The target is an ABM domain-containing protein from Actinomycetes, and the binder is a nanobody whose residues are numbered sequentially along the chain.

Target sequence: MSNGQLDLVFRFRVKHGKLEQFQKAIDRILPVVEEKEPYVLEYNIYKNAEGVYTQHERYIDEDAMFRHLEVTAEGQKEWAEATEVEEVNVLGDASDRFWDLFGSPRTHAYSLFRNVKR
Starting nanobody, the first incumbent: QVQLQESGGGLVQAGGSLRLSCAASGRTSSLFAVGWFRQAPGKEREFVATVWLESDTIVYADFVKGRFTLSRDNAKNMVYLQMNSLKPEDTAVYYCGAITKVIGAFDAKGYPYWGQGTQVTVSS

The predicted pose of the binder on its target:
Amino acid sequence: MSNGQLDLVFRFRVKHGKLEQFQKAIDRILPVVEEKEPYVLEYNIYKNAEGVYTQHERYIDEDAMFRHLEVTAEGQKEWAEATEVEEVNVLGDASDRFWDLFGSPRTHAYSLFRNVKR
Amino acid sequence: QVQLQESGGGLVQAGGSLRLSCAASGRTSSLFAVGWFRQAPGKEREFVATVWLESDTIVYADFVKGRFTLSRDNAKNMVYLQMNSLKPEDTAVYYCGAITKVIGAFDAKGYPYWGQGTQVTVSS
């Protein structure tokens, strides 16, 4: 179950007065993903016109997701202080341990229903 | 269902050192992290350092980087905070907290379990 691809898609806003801290957190995290984390398959940050962000992370498996958090932990602290998370969608079959650690009213489970791969 | 007990606080002159200890008991297998926080009178609890129990990942607040070192003894269920080069500004009650969730691990409001605190007083 935990050996399959896992995606996180989450929506957040940057706290008032925290934009520079948010940008520094991203600047600390993204080079690590690119240079040291081949098990992170996608790491995409989108922003709409109202300043709401949606971020898409794709991991080869659940262990990769945890390893990413550990490797980038200082950046994750800076990110967490600067943001308010509104919704987290977990795409793929995550383990009971994952849900013990990440479960919340804002965190929603989705199992793969159908797909097309090229 | 997790109990935490701090020890090691006291009075020390500026430039001195103290080692704080946090003993954890109860259902500790469910914990994600143990953290140190501090609270000066009239202020909110402030993040100092945390350790993630499975990976031994340690994160420090910027203000303590280089002066404080967090370590642990898994056999004894102990977490230590070695505080060196103490300043009068470090005077506070220091709390050990434990959390079961990844989200909120850097924020006192996310911690459901707390010790009673240990006073650290740094005189000039």

Both the structures and the effects described here come from computer prediction, not measurement, and may not reflect real binding.

The first variant carries two substitutions in CDR2, W52L and E54S. In the starting design, W52 lays its broad aromatic side chain against L69, E70 and A73 of the target, while E54 forms a salt bridge with the target's R97. One would expect this variant to bind the target much more weakly than the incumbent, which therefore stays. The model finds no placement for the new side chains that it can trust. Leucine offers less surface than tryptophan, and serine has no charge to pair with R97, so either loss could plausibly matter; the pair can't be separated here.

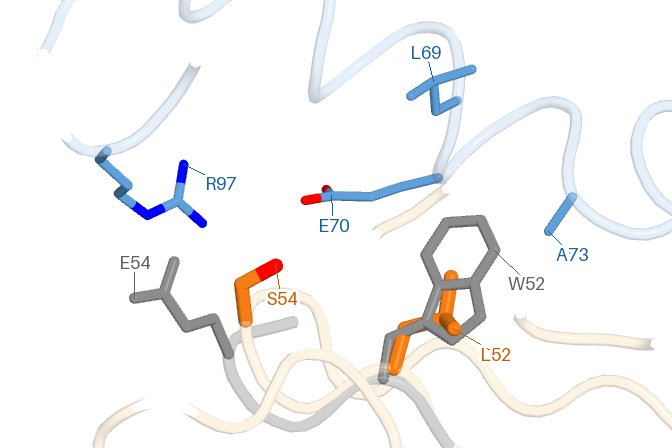
W52L and E54S, laid onto the earlier design's pose, with the old side chains in gray, the new ones in orange and the target's L69, E70, A73 and R97 in blue. In every panel, a dashed line is a polar contact in that particular model; the text goes by what most predictions agree on, which may be fewer bonds.

Next comes V102L, in CDR3. V102 rests against the target's F102, and its backbone hydrogen-bonds with the backbone of the target's L101. Of the two, the better predicted binder is the incumbent, by a wide margin, and it is kept. No dependable pose emerges for L102. Both residues are greasy and they differ by a single carbon, so the contacts alone don't explain so large a drop. Perhaps leucine's different shape suits this spot poorly.

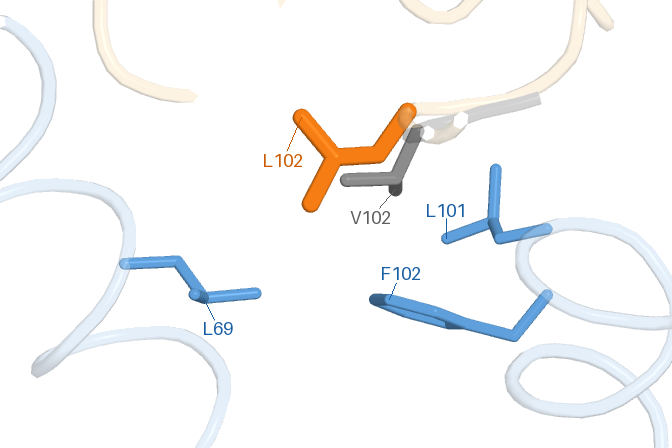
V102L beside L69, L101 and F102 of the target.

The following variant pairs W52Y in CDR2 with K101R in CDR3. W52 covers L69, E70 and A73 as before. K101 uses its side chain to hydrogen-bond to the backbone of the target's D100 and G103, and also lies against L101. Following W52Y and K101R, the target is predicted to be bound far worse than by the incumbent, which remains in place. Neither new residue can be positioned with confidence. Tyrosine keeps an aromatic ring but a smaller one, and arginine keeps the positive charge but is bulkier than lysine. Either change might be to blame, and this variant can't say which.

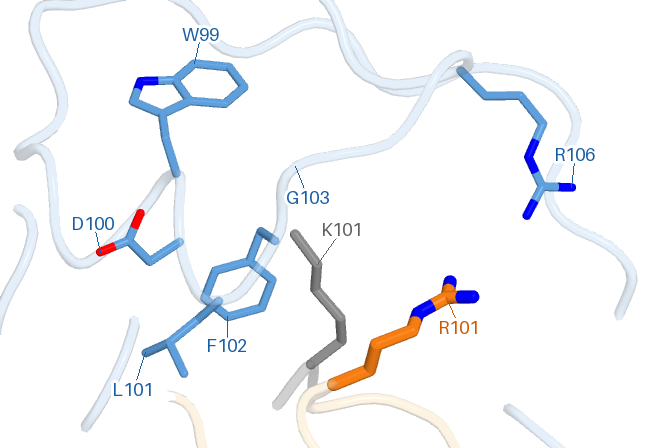
K101R near W99, D100, L101, F102, G103 and R106 of the target.

T100K also falls in CDR3, one position before K101. In the incumbent, T100 sits at the edge of the interface, making only slight contact with the target's D100 and L101. The T100K variant shows improved predicted binding to the target and becomes the new incumbent. The contacts hardly change, since K100 grazes the same two residues. A likely reason is charge: lysine is positive, D100 is negative, and attraction between them doesn't require close contact.

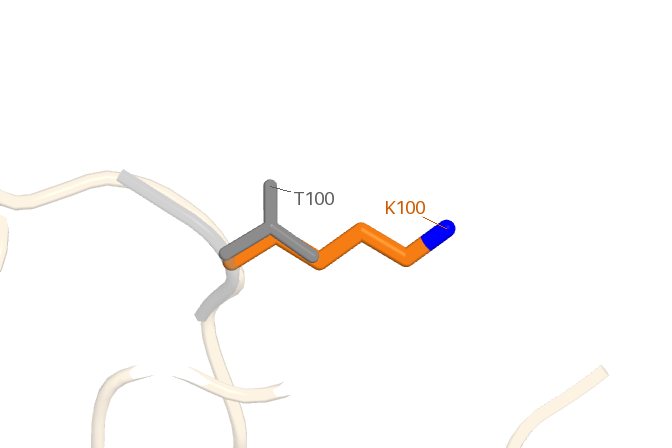
T100K, at a spot where no target residue is close enough to be drawn.

Now S55A in CDR2 is combined with V102T in CDR3. S55 touches E70 of the target. V102 still shares its backbone hydrogen bond with L101, and its side chain lies against L101 and F102. The interface with the target after S55A and V102T is predicted to be much less stable, so the incumbent holds. The model can't settle either new residue. Threonine is about as large as valine but more polar, which may suit the greasy surface of L101 and F102 less well. The loss of serine's hydroxyl beside E70 could contribute too.

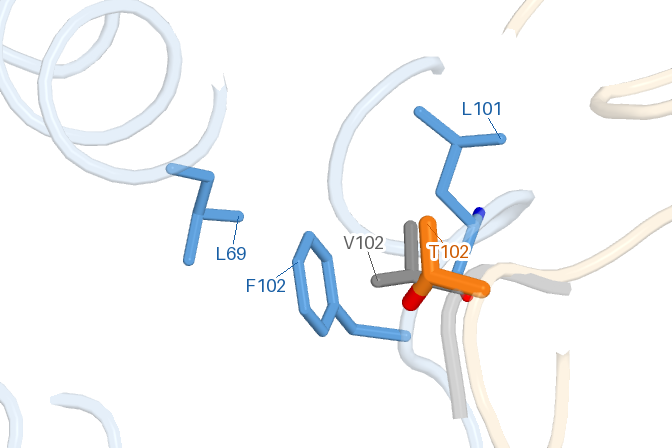
V102T, laid onto the earlier design's pose, with L69, L101 and F102 of the target.

Position 102 changes again in the next variant, this time with V102Y, alongside G110K further along CDR3. V102 has the contacts just described, while G110 has no lasting contact with the target. One would expect the V102Y and G110K variant to bind the target more tightly than the incumbent, and it takes over that role. Y102 keeps the backbone hydrogen bond with L101, still covers F102, and now reaches L69 as well. K110, like the glycine before it, makes no steady contact. The larger aromatic side chain plausibly helps by covering more of the target, though a contribution from the new lysine can't be excluded.

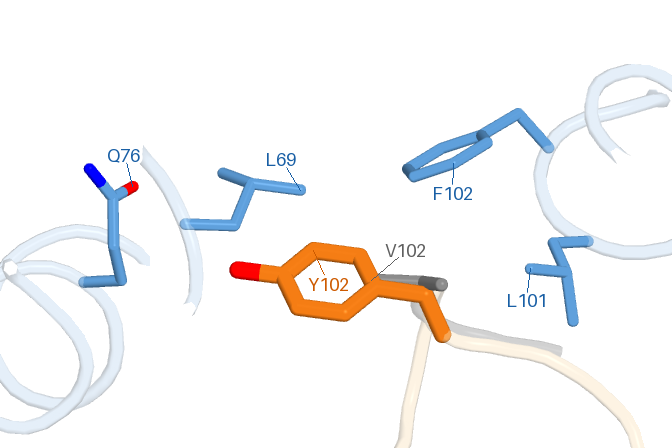
V102Y with L69, Q76, L101 and F102 of the target.

K100V tests the lysine gained earlier at position 100. K100 lies at the rim of the interface and only just meets the target's L101. Of the two, the better predicted binder is the incumbent, again by a wide margin, and it carries on. V100 has no reliable pose. Valine is uncharged, so any attraction to the acidic D100 nearby would vanish, which agrees with the gain seen when lysine first arrived.

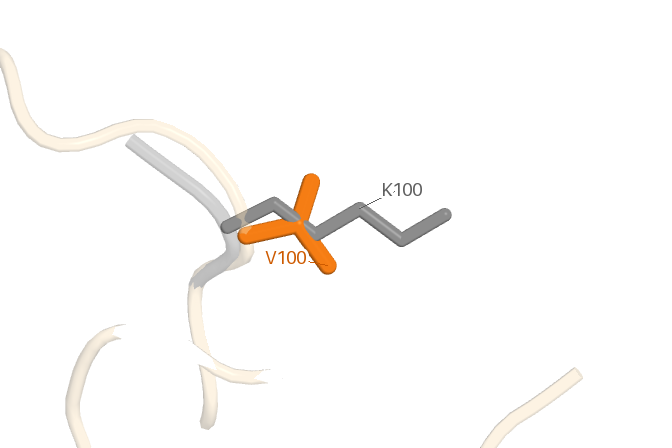
K100V, laid onto the earlier design's pose, with no target residue close enough to be drawn.

T57D moves back to CDR2. T57 is a small, neutral residue that lightly touches E70 and A73 of the target. Following T57D, the target is predicted to be bound far worse than by the incumbent, which is retained. The aspartate can't be placed with any assurance. The probable problem is repulsion, because the substitution brings a negative charge close to E70, which is also negative.

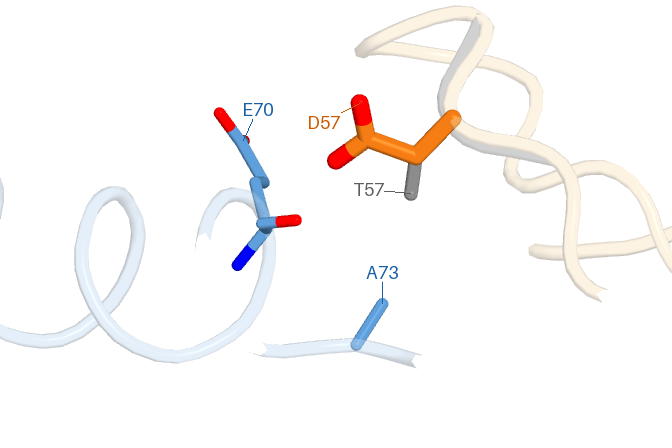
T57D, laid onto the earlier design's pose, near E70 and A73 of the target.

In F106G, a large aromatic residue of CDR3 gives way to the smallest residue there is. F106 lies against K77 of the target. The F106G variant shows strongly reduced predicted binding, and the incumbent stands. No trustworthy pose is found for G106. Glycine has no side chain with which to cover K77, and it also tends to make a loop more flexible; both could count against it.

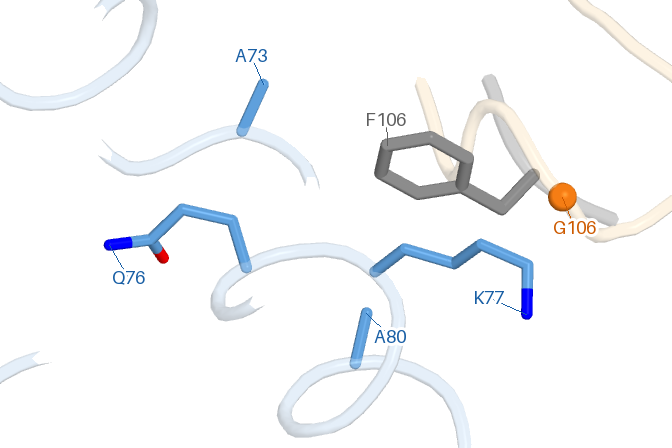
F106G, laid onto the earlier design's pose, near A73, Q76, K77 and A80 of the target.

The next variant joins F32Y in CDR1 to E54S in CDR2. F32 makes a greasy contact with the target's L101, and E54 holds its salt bridge with R97. The interface after F32Y and E54S is predicted to be much less stable than before, and the incumbent is unchanged. Neither new residue is confidently placed. Serine can't replace the charge that pairs with R97, and tyrosine brings a polar hydroxyl to a greasy contact. The two effects can't be told apart here.

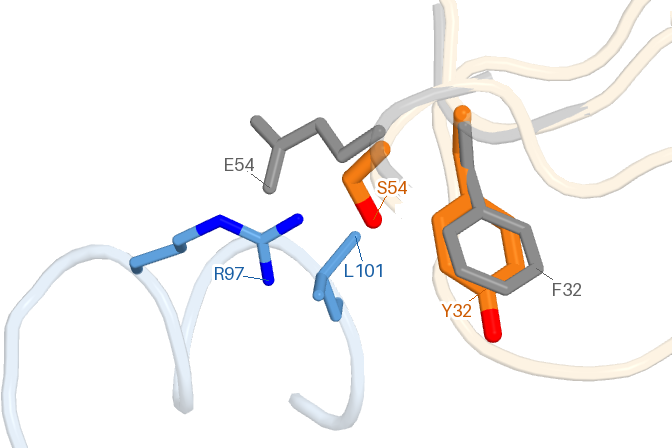
F32Y and E54S, laid onto the earlier design's pose, with R97 and L101 of the target.

F106H returns to position 106 with a ring in place of a ring. F106 still covers K77. One would expect the F106H variant to bind the target much more weakly than the incumbent, which keeps its place. Yet H106 is modelled touching K77 just as the phenylalanine does, so the listed contact doesn't account for the drop. Histidine's smaller, more polar ring may simply be a poorer match.

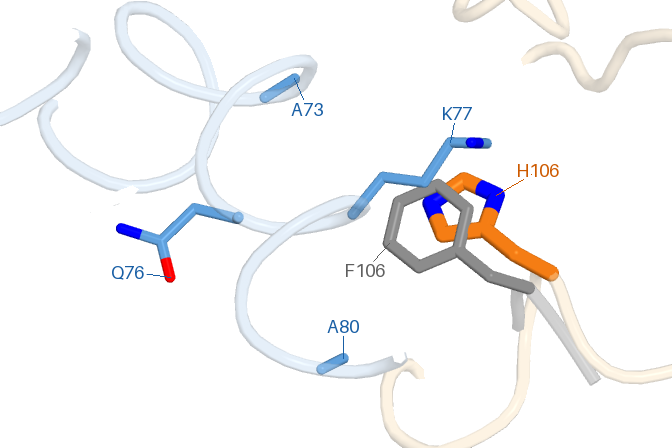
F106H near A73, Q76, K77 and A80 of the target.

E54D keeps the negative charge in CDR2 but shortens the side chain by one carbon. E54 is the salt-bridge partner of the target's R97. Of the two, the better predicted binder is clearly the incumbent, so the aspartate is dropped. D54 gets no firm pose. With the charge preserved, length is the natural suspect: the shorter side chain may not reach R97 as well.

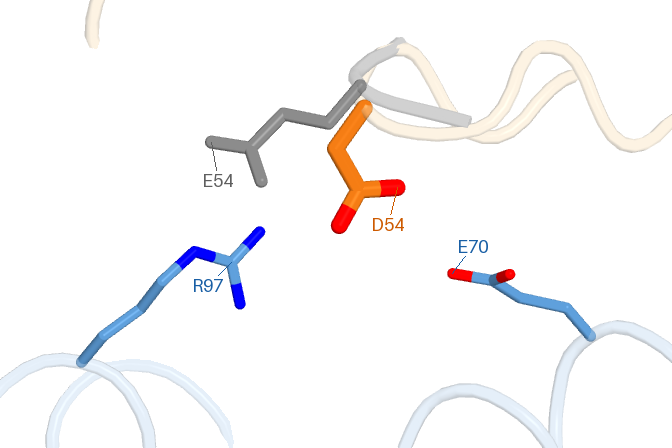
E54D, laid onto the earlier design's pose, with E70 and R97 of the target.

F32L in CDR1 is tried together with Y102F in CDR3. F32 rests on L101, while Y102 covers L69 and F102 and shares a backbone hydrogen bond with L101. Following these two substitutions, the target is predicted to be bound far worse than by the incumbent, which goes forward unaltered. Both new residues lack a convincing pose. Leucine loses the aromatic ring at 32, and phenylalanine loses only the hydroxyl at 102. Either loss may matter, and the variant doesn't show which.

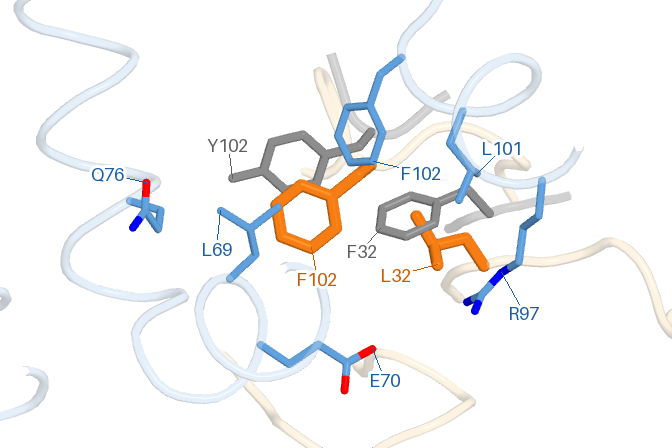
Y102F and F32L with L69, E70, Q76, R97, L101 and F102 of the target.

A105V alters a CDR3 residue with no steady contact to the target. The A105V variant shows improved predicted binding and becomes the incumbent. V105 makes no steady contact either, so the contacts don't explain the gain. An indirect effect on the loop is possible, but nothing here demonstrates it.

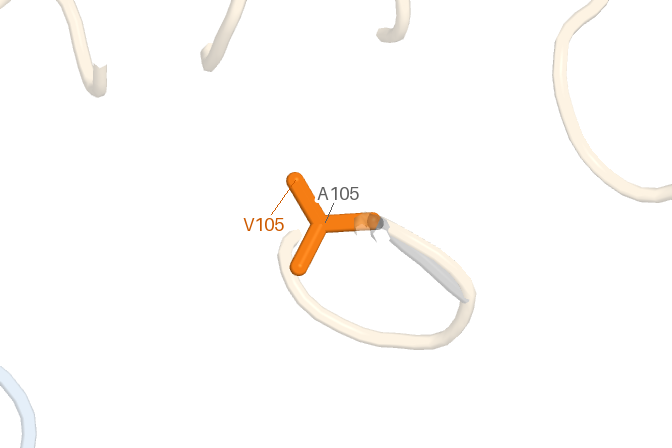
A105V, where no target residue is close enough to be drawn.

K100T and Y102V together put the starting residues back at two CDR3 positions. K100 skims D100 and L101, and Y102 covers L69 and F102 while its backbone bonds with L101. The interface after K100T and Y102V is predicted to be much less stable, and the incumbent survives. T100 still skims the same residues, and V102 keeps the backbone hydrogen bond and lies against L101 and F102, but the contact with L69 is gone. Losing the lysine's charge and the tyrosine's larger surface could both contribute.

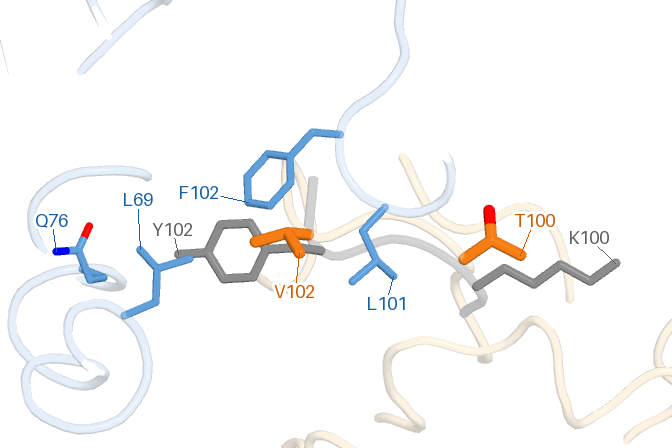
Y102V and K100T near L69, Q76, L101 and F102 of the target.

F32R places a long, charged side chain in CDR1, where F32 meets L101. The F32R variant is expected to bind the target much more weakly than the incumbent, which stays the best design. R32 can't be placed reliably. A positive charge is a poor partner for a greasy leucine, which probably explains the loss.

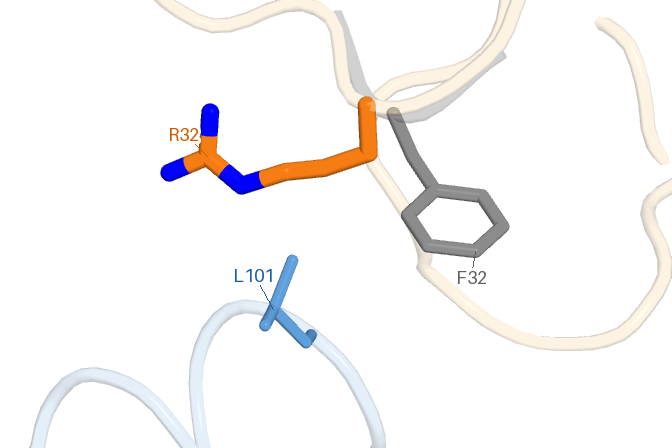
F32R beside L101 of the target.

That leaves the incumbent with T100K, V102Y, G110K and A105V as the overall best, predicted to bind far better than the starting nanobody.

Final sequence: QVQLQESGGGLVQAGGSLRLSCAASGRTSSLFAVGWFRQAPGKEREFVATVWLESDTIVYADFVKGRFTLSRDNAKNMVYLQMNSLKPEDTAVYYCGAIKKYIGVFDAKKYPYWGQGTQVTVSS

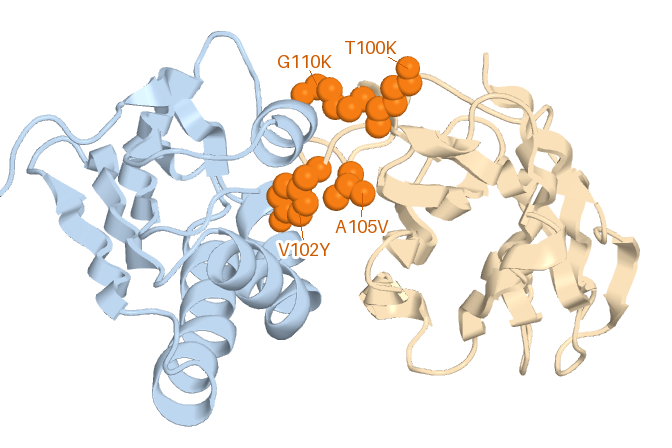
The whole final complex, with the target in pale blue, the nanobody in pale orange and the side chains that differ from the start as orange spheres.

What does this target want from a binder? The predictions favor a greasy, aromatic residue at 32 to meet L101. Arginine alone fails there, while tyrosine and leucine fail only in company with other changes. At 106 they favor phenylalanine over K77, since neither glycine nor histidine will do. Position 102 seems to suit a large aromatic residue that spans L69 and F102. Tyrosine is the best found, though it arrived with G110K, and whether its hydroxyl is needed remains open.

Charge has to be matched with care. Glutamate at 54 should stay, because even aspartate is predicted to cost a great deal opposite R97. Lysine at 100 is favored near D100, over both threonine and valine. A negative charge at 57, close to E70, is best avoided. W52 and K101 look worth keeping for their contacts, but they were changed only alongside other residues or each other, so their separate importance is less certain, as is that of S55. Finally, A105V is a reminder that a residue away from the interface can still shift the prediction, for reasons the contacts don't reveal.